# Nanobody design against a bacterial BON domain-containing protein

The target was a BON domain-containing protein from bacteria, and the sequence used may represent just one domain of it. The binder was a nanobody (VHH) of 125 residues.

Target sequence: MVAPGAVEVFGRVQEALRKTGLASLRDLQVQESEEVVVVSGSVPSFYCKQVAQETVVAAASGRRIVIQITVEPPLASLPIPNER

Starting nanobody sequence: EVQLVESGGGLVQPGGSLRLSCAASGFTGRLFAAAWFRQAPGKEREGVSGIDLDDGKTYYADSVKGRFTISSDNAKNTVYLQMNSLRPEDTAVYYCARKGFVTEDLLQPDDYSYWGKGTLVTVSS

Structure prediction before any mutation:
């Protein structure tokens, strides 16, 4: 258990991203404080980016949210229509 | 229920000015970014100007820098676009948008979840 009262970089946002079932969202980097959530990394599609953004907004509980997610399609994936 | 209502559009001669307003209501969470987009007939919607509502930092498309100014009145939940030195190519429906997070580029329309219905600006002699 993490000590009470300490500012931690884990929490509700990272868990919410993990629960989406999208593997790329599990690998995003999340920094959480009492005032700010910063999410960074890459995802393979605009759909994944949109799901990540919606998930982070829902879980951040009123904190300021900074999102630095890029879309980098994998070279080996077959094209399947995504949102963009 | 979230509503964004634009006003201030109209017909103006080249070189003239208009001030657009966007009033927001019905939000239960924090909205950290607002922007103005525009769409001319036959064109894709493009970013015009954006503002970080927390720190006040502003962003402008190159085509409007020096002519347009975005501002906010957080107490009134209202964002403004002052448009000066208007040109015929500024003719479009102008939309305001808001989102609950900030990004490096506030002018990406796909990032925005809340949109107004738009207000028409026509610049014609």
């Amino acid at each position: 258990m993490v000590a009470p009262g300490a500012v931690e970089v884990f929490g509700r946002v990272q868990e919410a991203l993990r629960k989406t079932g999208l593997a790329s969202l599990r690998d995003l980097q999340v920094q959480e404080s009492e005032e700010v959530v910063v999410v960074s990394g890459s995802v393979p599609s605009f759909y994944c980016k949109q799901v990540a953004q919606e998930t982070v907004v829902a879980a951040a509980s009123g904190r300021r949210i900074v999102i630095q997610i890029t879309v980098e399609p994998p070279l080996a994936s077959l094209p399947i229509p995504n949102e963009r | 229920e979230v509503q964004l209502v634009e006003s201030g559009g109209g017909l103006v001669q080249p070189g003239g000015s208009l001030r657009l307003s966007c009033a927001a209501s019905g939000f239960t969470g924090r909205l950290f970014a607002a922007a103005w987009f525009r769409q001319a007939p036959g064109k894709e919607r493009e970013g015009v100007s954006g503002i970080d509502l927390d720190d006040g930092k502003t962003y402008y498309a190159d085509s409007v820098k020096g002519r347009f100014t975005i501002s906010s009145d957080n107490a009134k939940n209202t964002v403004y676009l002052q448009m000066n030195s208007l040109r015929p190519e500024d003719t479009a429906v102008y939309y305001c948008a808001r989102k609950g997070f900030v990004t490096e580029d506030l002018l990406q329309p796909d990032d925005y979840s809340y949109w107004g219905k738009g207000t028409l600006v026509t610049v014609s002699s």

The site on the target comprised a helical surface (Phe46, Lys49, Gln50, Gln53 and Val57), a loop (Gly62 and Arg63) and a strand (Arg64, Ile65, Val66 and Ile67). Residues are numbered sequentially along each chain, not by an antibody numbering scheme. All structures and changes in binding described here came from computation, not from experiment.

In the starting model, the nanobody's Phe32 in CDR1 lay against the target's Arg63 and Arg64, while Asp52, Asp54 and Asp55 in CDR2 formed salt bridges with Arg64. In CDR3, Phe101 packed against the target's Gln53, Val57, Ile65 and Ile67. Val102 rested on Val66 and made backbone-to-backbone hydrogen bonds with Ile65 and Ile67, Thr103 touched Ile67, and Asp111 paired with Lys49.

Every mutation below was made in the nanobody. Each variant was compared with the template, meaning the best design up to that point, which at first was the starting sequence.

## Gly100Gln

Gly100Gln, in CDR3, was computed to be favorable. The glycine had only grazed the target's Val57 and Ile65, whereas the glutamine packed against Val57. The nanobody's neighboring Phe101 gave up its own contact with Val57 in the process.

Although glutamine has a polar tip, its methylene groups can cover a small hydrophobic residue. Replacing glycine also restricts the backbone, so better packing or a steadier loop could account for the gain. This variant became the template.

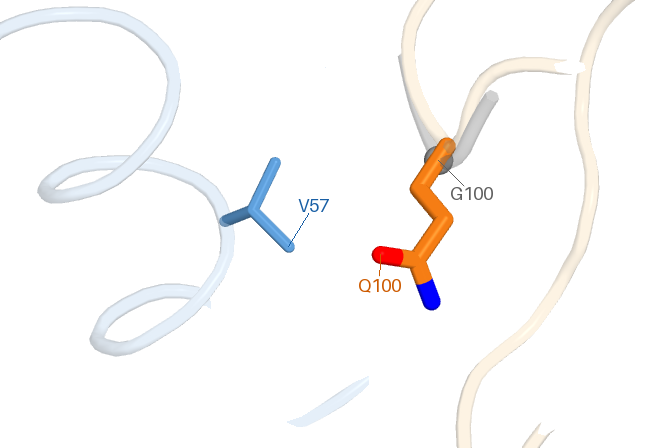
Gly100Gln is shown beside the target's Val57, with the old side chain in gray, the new one in orange and target residues in blue. In every panel, a dashed line is a polar contact in that particular model; some don't hold up in repeat predictions, and the text doesn't count them.

## Phe101Asn

Predicted binding was sharply reduced by Phe101Asn in CDR3. In the template, the phenyl ring lay against the target's Gln53, Ile65 and Ile67, spanning helix and strand. With asparagine, the nanobody could not be placed on the target with confidence. A short, polar amide is probably a poor cover for the isoleucine side chains. Phe101 was retained.

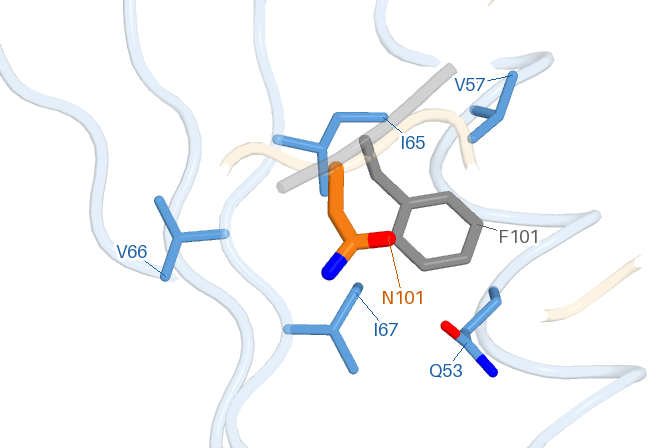
Phe101Asn is shown with the target's Gln53, Val57, Ile65, Val66 and Ile67.

## Phe101Leu

Phe101Leu was computed to be strongly unfavorable. Where phenylalanine had packed against the target's Gln53, Ile65 and Ile67, the leucine variant gave no reliable model of the complex. Leucine is hydrophobic but smaller and branched, which suggests that this patch needed the reach or flat shape of the ring as well as its nonpolar character. The template stayed as it was.

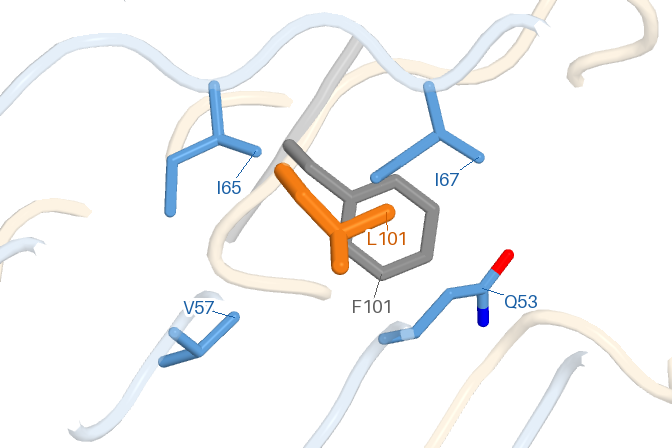
Phe101Leu is drawn among the target's Gln53, Val57, Ile65 and Ile67.

## Asp54Ile

In CDR2, Asp54Ile greatly reduced predicted binding. The aspartate had formed a salt bridge with the target's Arg64, and the isoleucine variant had no dependable binding orientation. The mutation both removed a negative charge and put a bulky, β-branched hydrophobic group into an acidic loop facing an arginine. This variant alone could not separate those effects, and it was set aside.

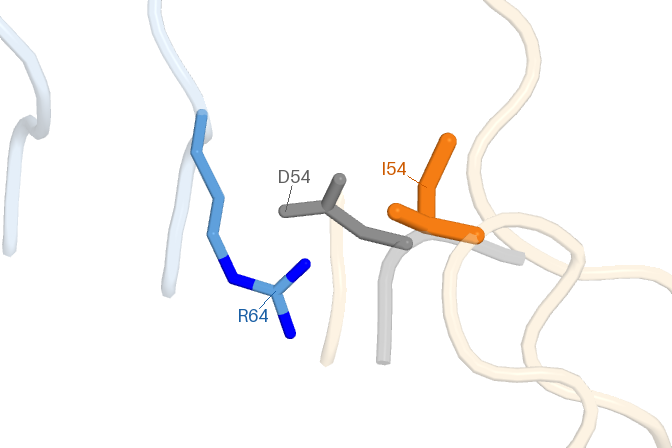
Asp54Ile is shown near the target's Arg64.

## Phe101Tyr

Adding a hydroxyl to the ring through Phe101Tyr was computed to be highly unfavorable. Tyrosine kept the packing against the target's Gln53, Ile65 and Ile67 and even gained a hydrogen bond to Gln53, so the contacts did not explain the loss.

The hydroxyl may have crowded a close fit, or cost more to strip of water than its hydrogen bond returned. An extra polar contact was evidently no guarantee of a better design. Phenylalanine stayed in place.

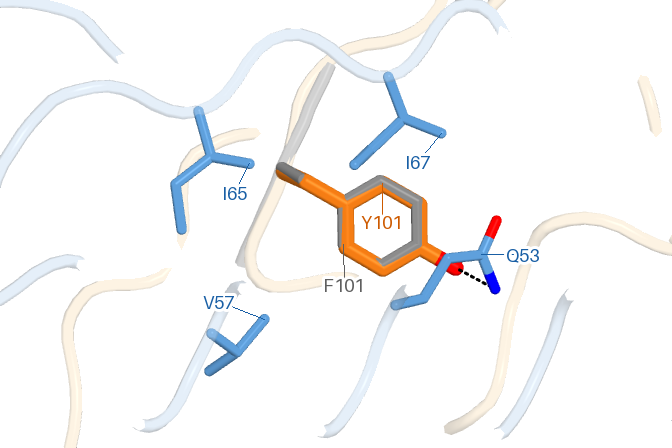
Phe101Tyr is pictured with the target's Gln53, Val57, Ile65 and Ile67.

## Arg30Gly

Predicted binding was reduced with Arg30Gly in CDR1. In the template, the arginine made a hydrogen bond to the backbone of the target's Gly62, while glycine had no persistent contact with the target. A long arginine side chain is well suited to reaching an exposed loop backbone. Losing that link may have contributed, as may the extra flexibility that glycine gave CDR1. Arg30 was kept.

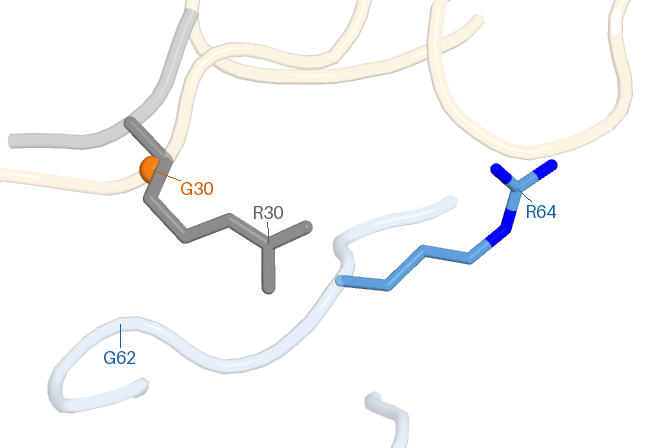
Arg30Gly is shown with the target's Gly62 and Arg64.

## Asp54Gly

Asp54Gly left predicted binding essentially unchanged. The salt bridge with the target's Arg64 gave way to a glancing contact, and the nanobody's Arg30 also lost its hydrogen bond to the Gly62 backbone.

Neither interaction was therefore indispensable in this setting, and the earlier penalty for isoleucine was unlikely to reflect lost charge alone. Glycine adds no bulk and readily adopts turn conformations, which may have offset the losses. With no gain, the mutation was not carried forward.

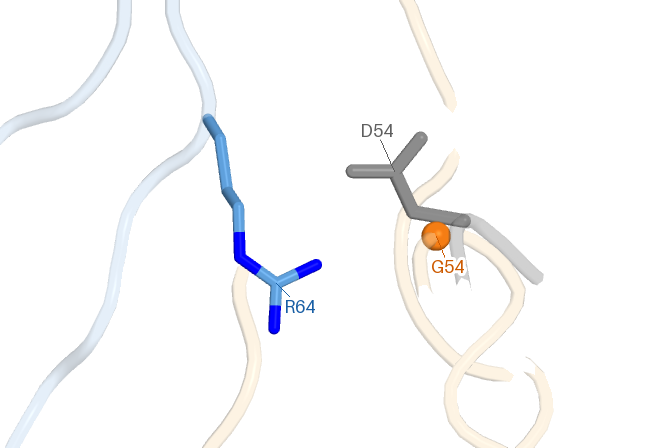
Asp54Gly is drawn next to the target's Arg64.

## Asp54Asn

A large reduction in predicted binding followed Asp54Asn. Asparagine still lay against the target's Arg64 but, being neutral, could not form the aspartate's salt bridge.

Since glycine had been tolerated, the missing charge was not a complete explanation. One reading that fits isoleucine, glycine and asparagine is that a side chain so close to Arg64 was worth its space only if it offered a complementary charge. The template kept Asp54.

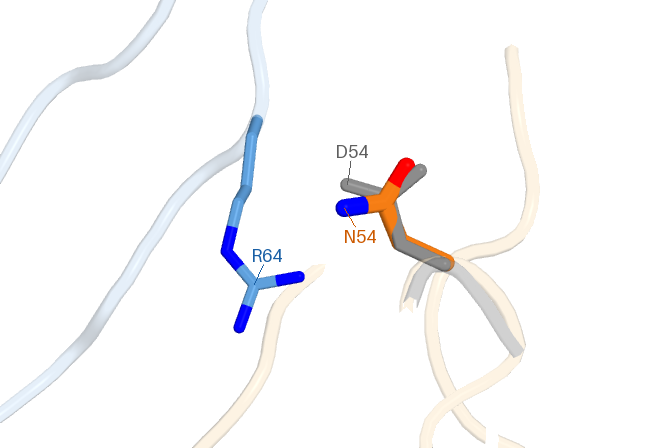
Asp54Asn is shown alongside the target's Arg64.

## Glu104Ser

Glu104Ser, in CDR3, was computed to be about neutral. Both glutamate and serine only brushed the target's Ile67. The position appeared to lie at the margin of the interface, where shortening the side chain and removing its charge made little difference. The template retained Glu104.

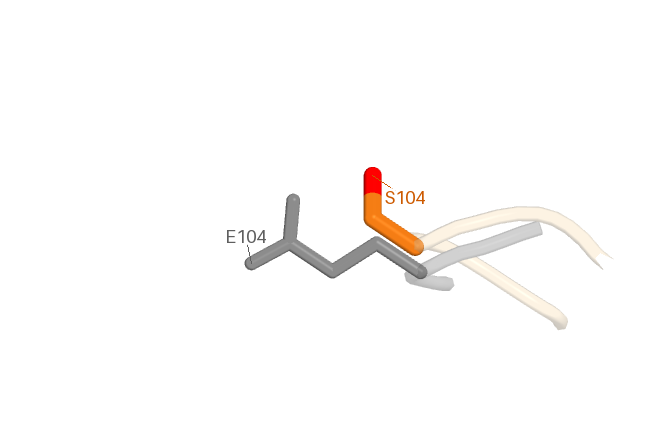
Glu104Ser is shown on its own, with no target residue near enough to be drawn.

## Leu31Phe

Predicted binding was improved by Leu31Phe in CDR1. Neither residue made sustained contact with the target, so direct contacts offered no explanation. Position 31 sits between the nanobody's Arg30 and Phe32, and the larger ring may have helped to hold this loop in a suitable shape, although that remained conjecture. The variant, carrying both Gly100Gln and Leu31Phe, became the template.

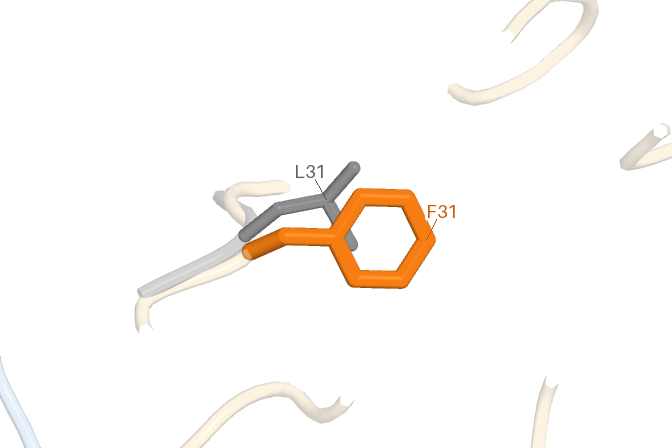
Leu31Phe appears without target residues, as none lay close enough to draw.

## Asp111Thr

The CDR3 mutation Asp111Thr was computed to be unfavorable. Aspartate had formed a salt bridge with Lys49 on the target's helical surface, whereas threonine scarcely reached the lysine. Threonine is polar but uncharged, and the result suggested that the charge pairing was useful at this edge of the site. Asp111 was retained.

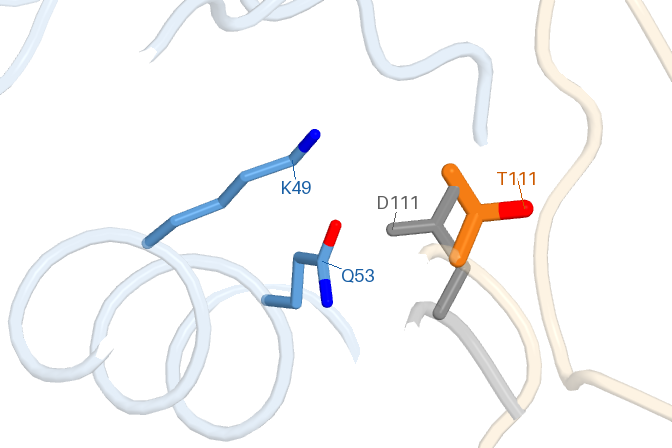
Asp111Thr is shown with the target's Lys49 and Gln53.

## Phe101Lys

With Phe101Lys, predicted binding was severely reduced. The ring that had packed against the target's Gln53, Ile65 and Ile67 was gone, and no trustworthy bound arrangement emerged. Lysine has a long aliphatic stem, but it lacks a flat face and would bring a positive charge to a largely nonpolar patch. Both features probably counted against it. The template was unaltered.

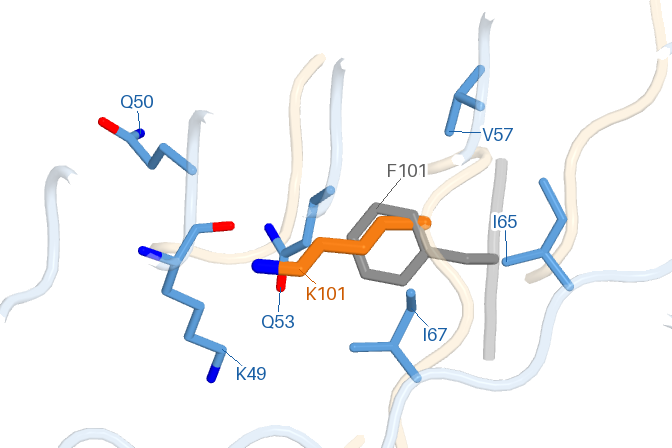
The Phe101Lys variant is laid onto the earlier design's pose, with the target's Lys49, Gln50, Gln53, Val57, Ile65 and Ile67 drawn.

## Gln100Tyr

Gln100Tyr produced no appreciable change in predicted binding. Tyrosine packed against the target's Val57, as glutamine had. Two quite different side chains thus served about equally well, which suggests that what mattered was having a side chain able to reach the valine, and that extra aromatic bulk added little. Gln100 remained in the template.

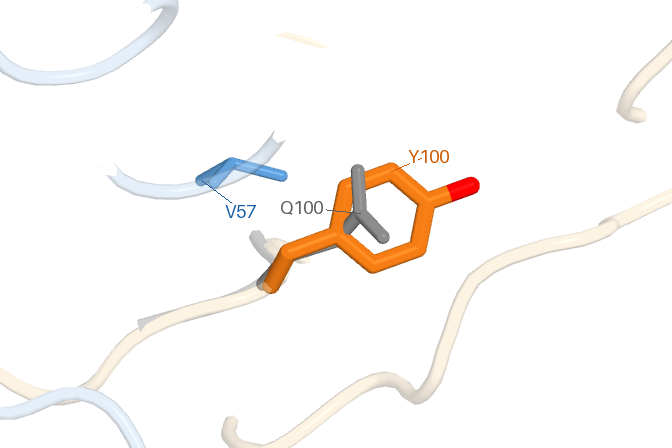
Gln100Tyr is drawn beside the target's Val57.

## Phe101Leu in the Phe31 background

Made on the template that now contained Phe31, Phe101Leu was computed to be very unfavorable. As before, the packing of phenylalanine against the target's Gln53, Ile65 and Ile67 was replaced by an uncertain placement of the nanobody. The gain in CDR1 apparently could not make up for a smaller, nonaromatic residue here, and Phe101 was kept.

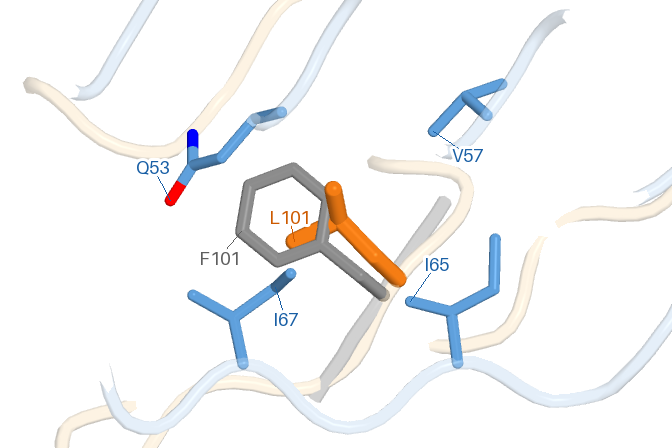
Phe101Leu is shown with the target's Gln53, Val57, Ile65 and Ile67.

## Asp54Asn in the Phe31 background

Asp54Asn reduced predicted binding on this template too, though less severely than on the earlier one. The salt bridge with the target's Arg64 again became a simple packing contact, so the contacts did not account for the milder penalty. In both backgrounds, a neutral amide of nearly the same size was an inadequate stand-in for the carboxylate. The variant was dropped.

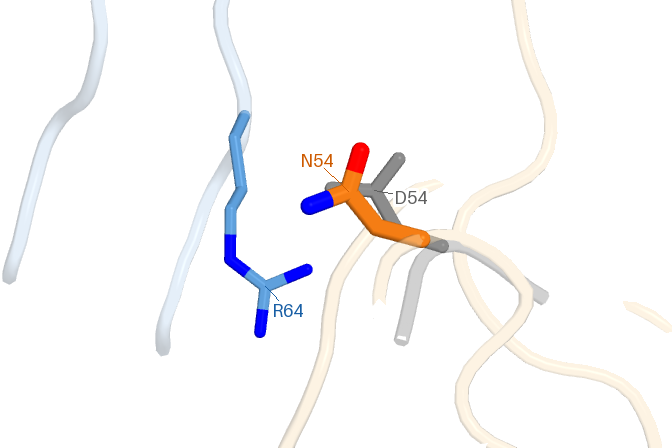
Asp54Asn is pictured near the target's Arg64.

## Asp52Ala

Asp52Ala, in CDR2, was computed to be strongly unfavorable. The aspartate had formed a salt bridge with the target's Arg64, while alanine made no lasting contact with the target. The nanobody's Asp54 gained packing against Arg64, but this did not compensate. The carboxylate at position 52 may have been important for holding the arginine in place, something a methyl group cannot do. Asp52 stayed.

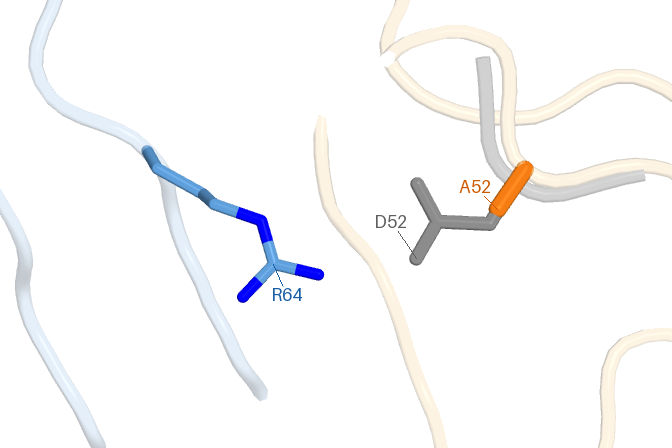
Asp52Ala is shown with the target's Arg64.

## Asp52Phe

Predicted binding was greatly reduced by Asp52Phe. The salt bridge with the target's Arg64 was lost. Aromatic rings can stack against arginine, but this one formed no stable contact with the target. Small and large nonpolar replacements had both fared badly, pointing to the aspartate's charge and hydrogen bonding as the likely requirement. The template kept Asp52.

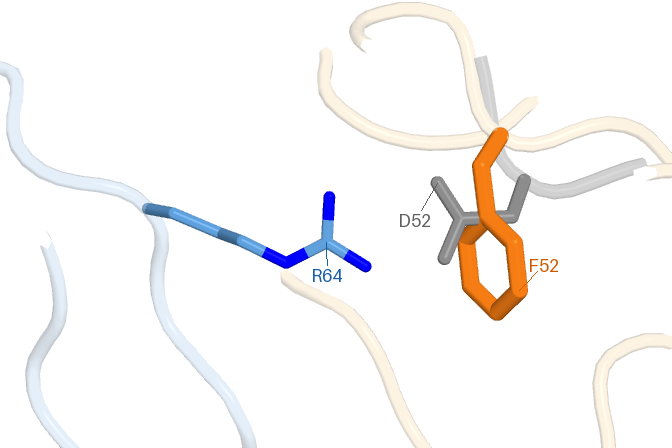
Asp52Phe is drawn near the target's Arg64.

## Phe101Gly

Removing the side chain through Phe101Gly was computed to be highly unfavorable. Nothing remained of the ring that had covered the target's Gln53, Ile65 and Ile67, and the complex could not be modelled with confidence. Glycine probably left that surface bare and may also have loosened CDR3 next to Val102, whose backbone bonded to the target strand. The mutation was not adopted.

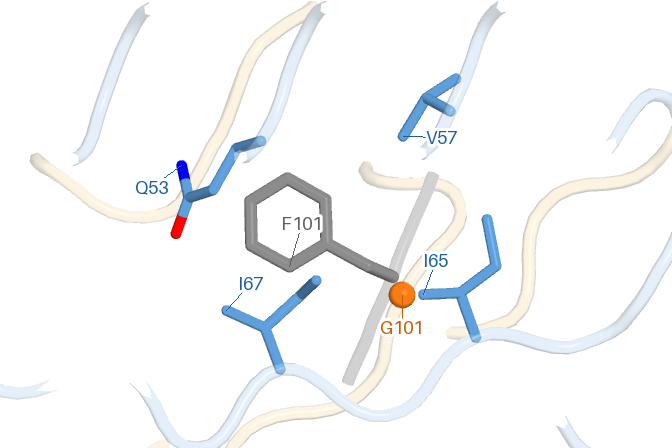
Phe101Gly is shown among the target's Gln53, Val57, Ile65 and Ile67.

## The final design

The best design overall carried Gly100Gln and Leu31Phe. Its predicted binding was greatly improved over that of the starting nanobody, and its interface was modelled with confidence.

Final nanobody sequence: EVQLVESGGGLVQPGGSLRLSCAASGFTGRFFAAAWFRQAPGKEREGVSGIDLDDGKTYYADSVKGRFTISSDNAKNTVYLQMNSLRPEDTAVYYCARKQFVTEDLLQPDDYSYWGKGTLVTVSS

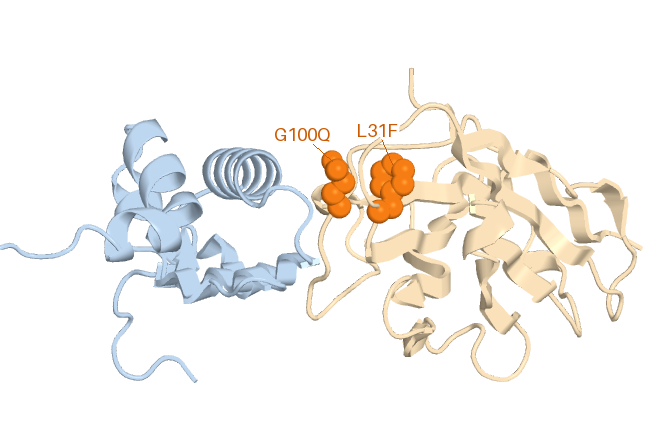
The whole final complex is shown with the target in pale blue, the nanobody in pale orange and the side chains that differ from the start as orange spheres.

## What the predictions favored for this target

The predictions favored a CDR3 that ran along the target's strand and reached across to its helical surface. The nanobody's Phe101, against the target's Gln53, Ile65 and Ile67, needed a plain phenyl ring: asparagine, leucine, tyrosine, lysine and glycine all carried large predicted penalties. Beside it, Val102 made backbone hydrogen bonds with Ile65 and Ile67 and packed against Arg64 and Val66, while Thr103 lay against Ile67. These two nanobody residues were never mutated, so their side-chain preferences remained untested.

The target's basic residues favored acidic partners. The nanobody's Asp52 and Asp54 paired with Arg64, and Asp111 with Lys49. Asp52 tolerated neither nonpolar replacement, and Asp111 did better than threonine. Position 54 accepted aspartate or glycine, but not asparagine or isoleucine.

At the edges, the models favored a side chain at nanobody position 100 that reached the target's Val57, with glutamine and tyrosine about equal, while position 104 accepted glutamate or serine. In CDR1, where the unmutated Phe32 rested on the target's Arg63 and Arg64, arginine was preferred to glycine at position 30, and phenylalanine to leucine at position 31 despite its lack of steady target contact. Above all, the predictions argued against altering the ring at position 101 or removing the carboxylate at position 52.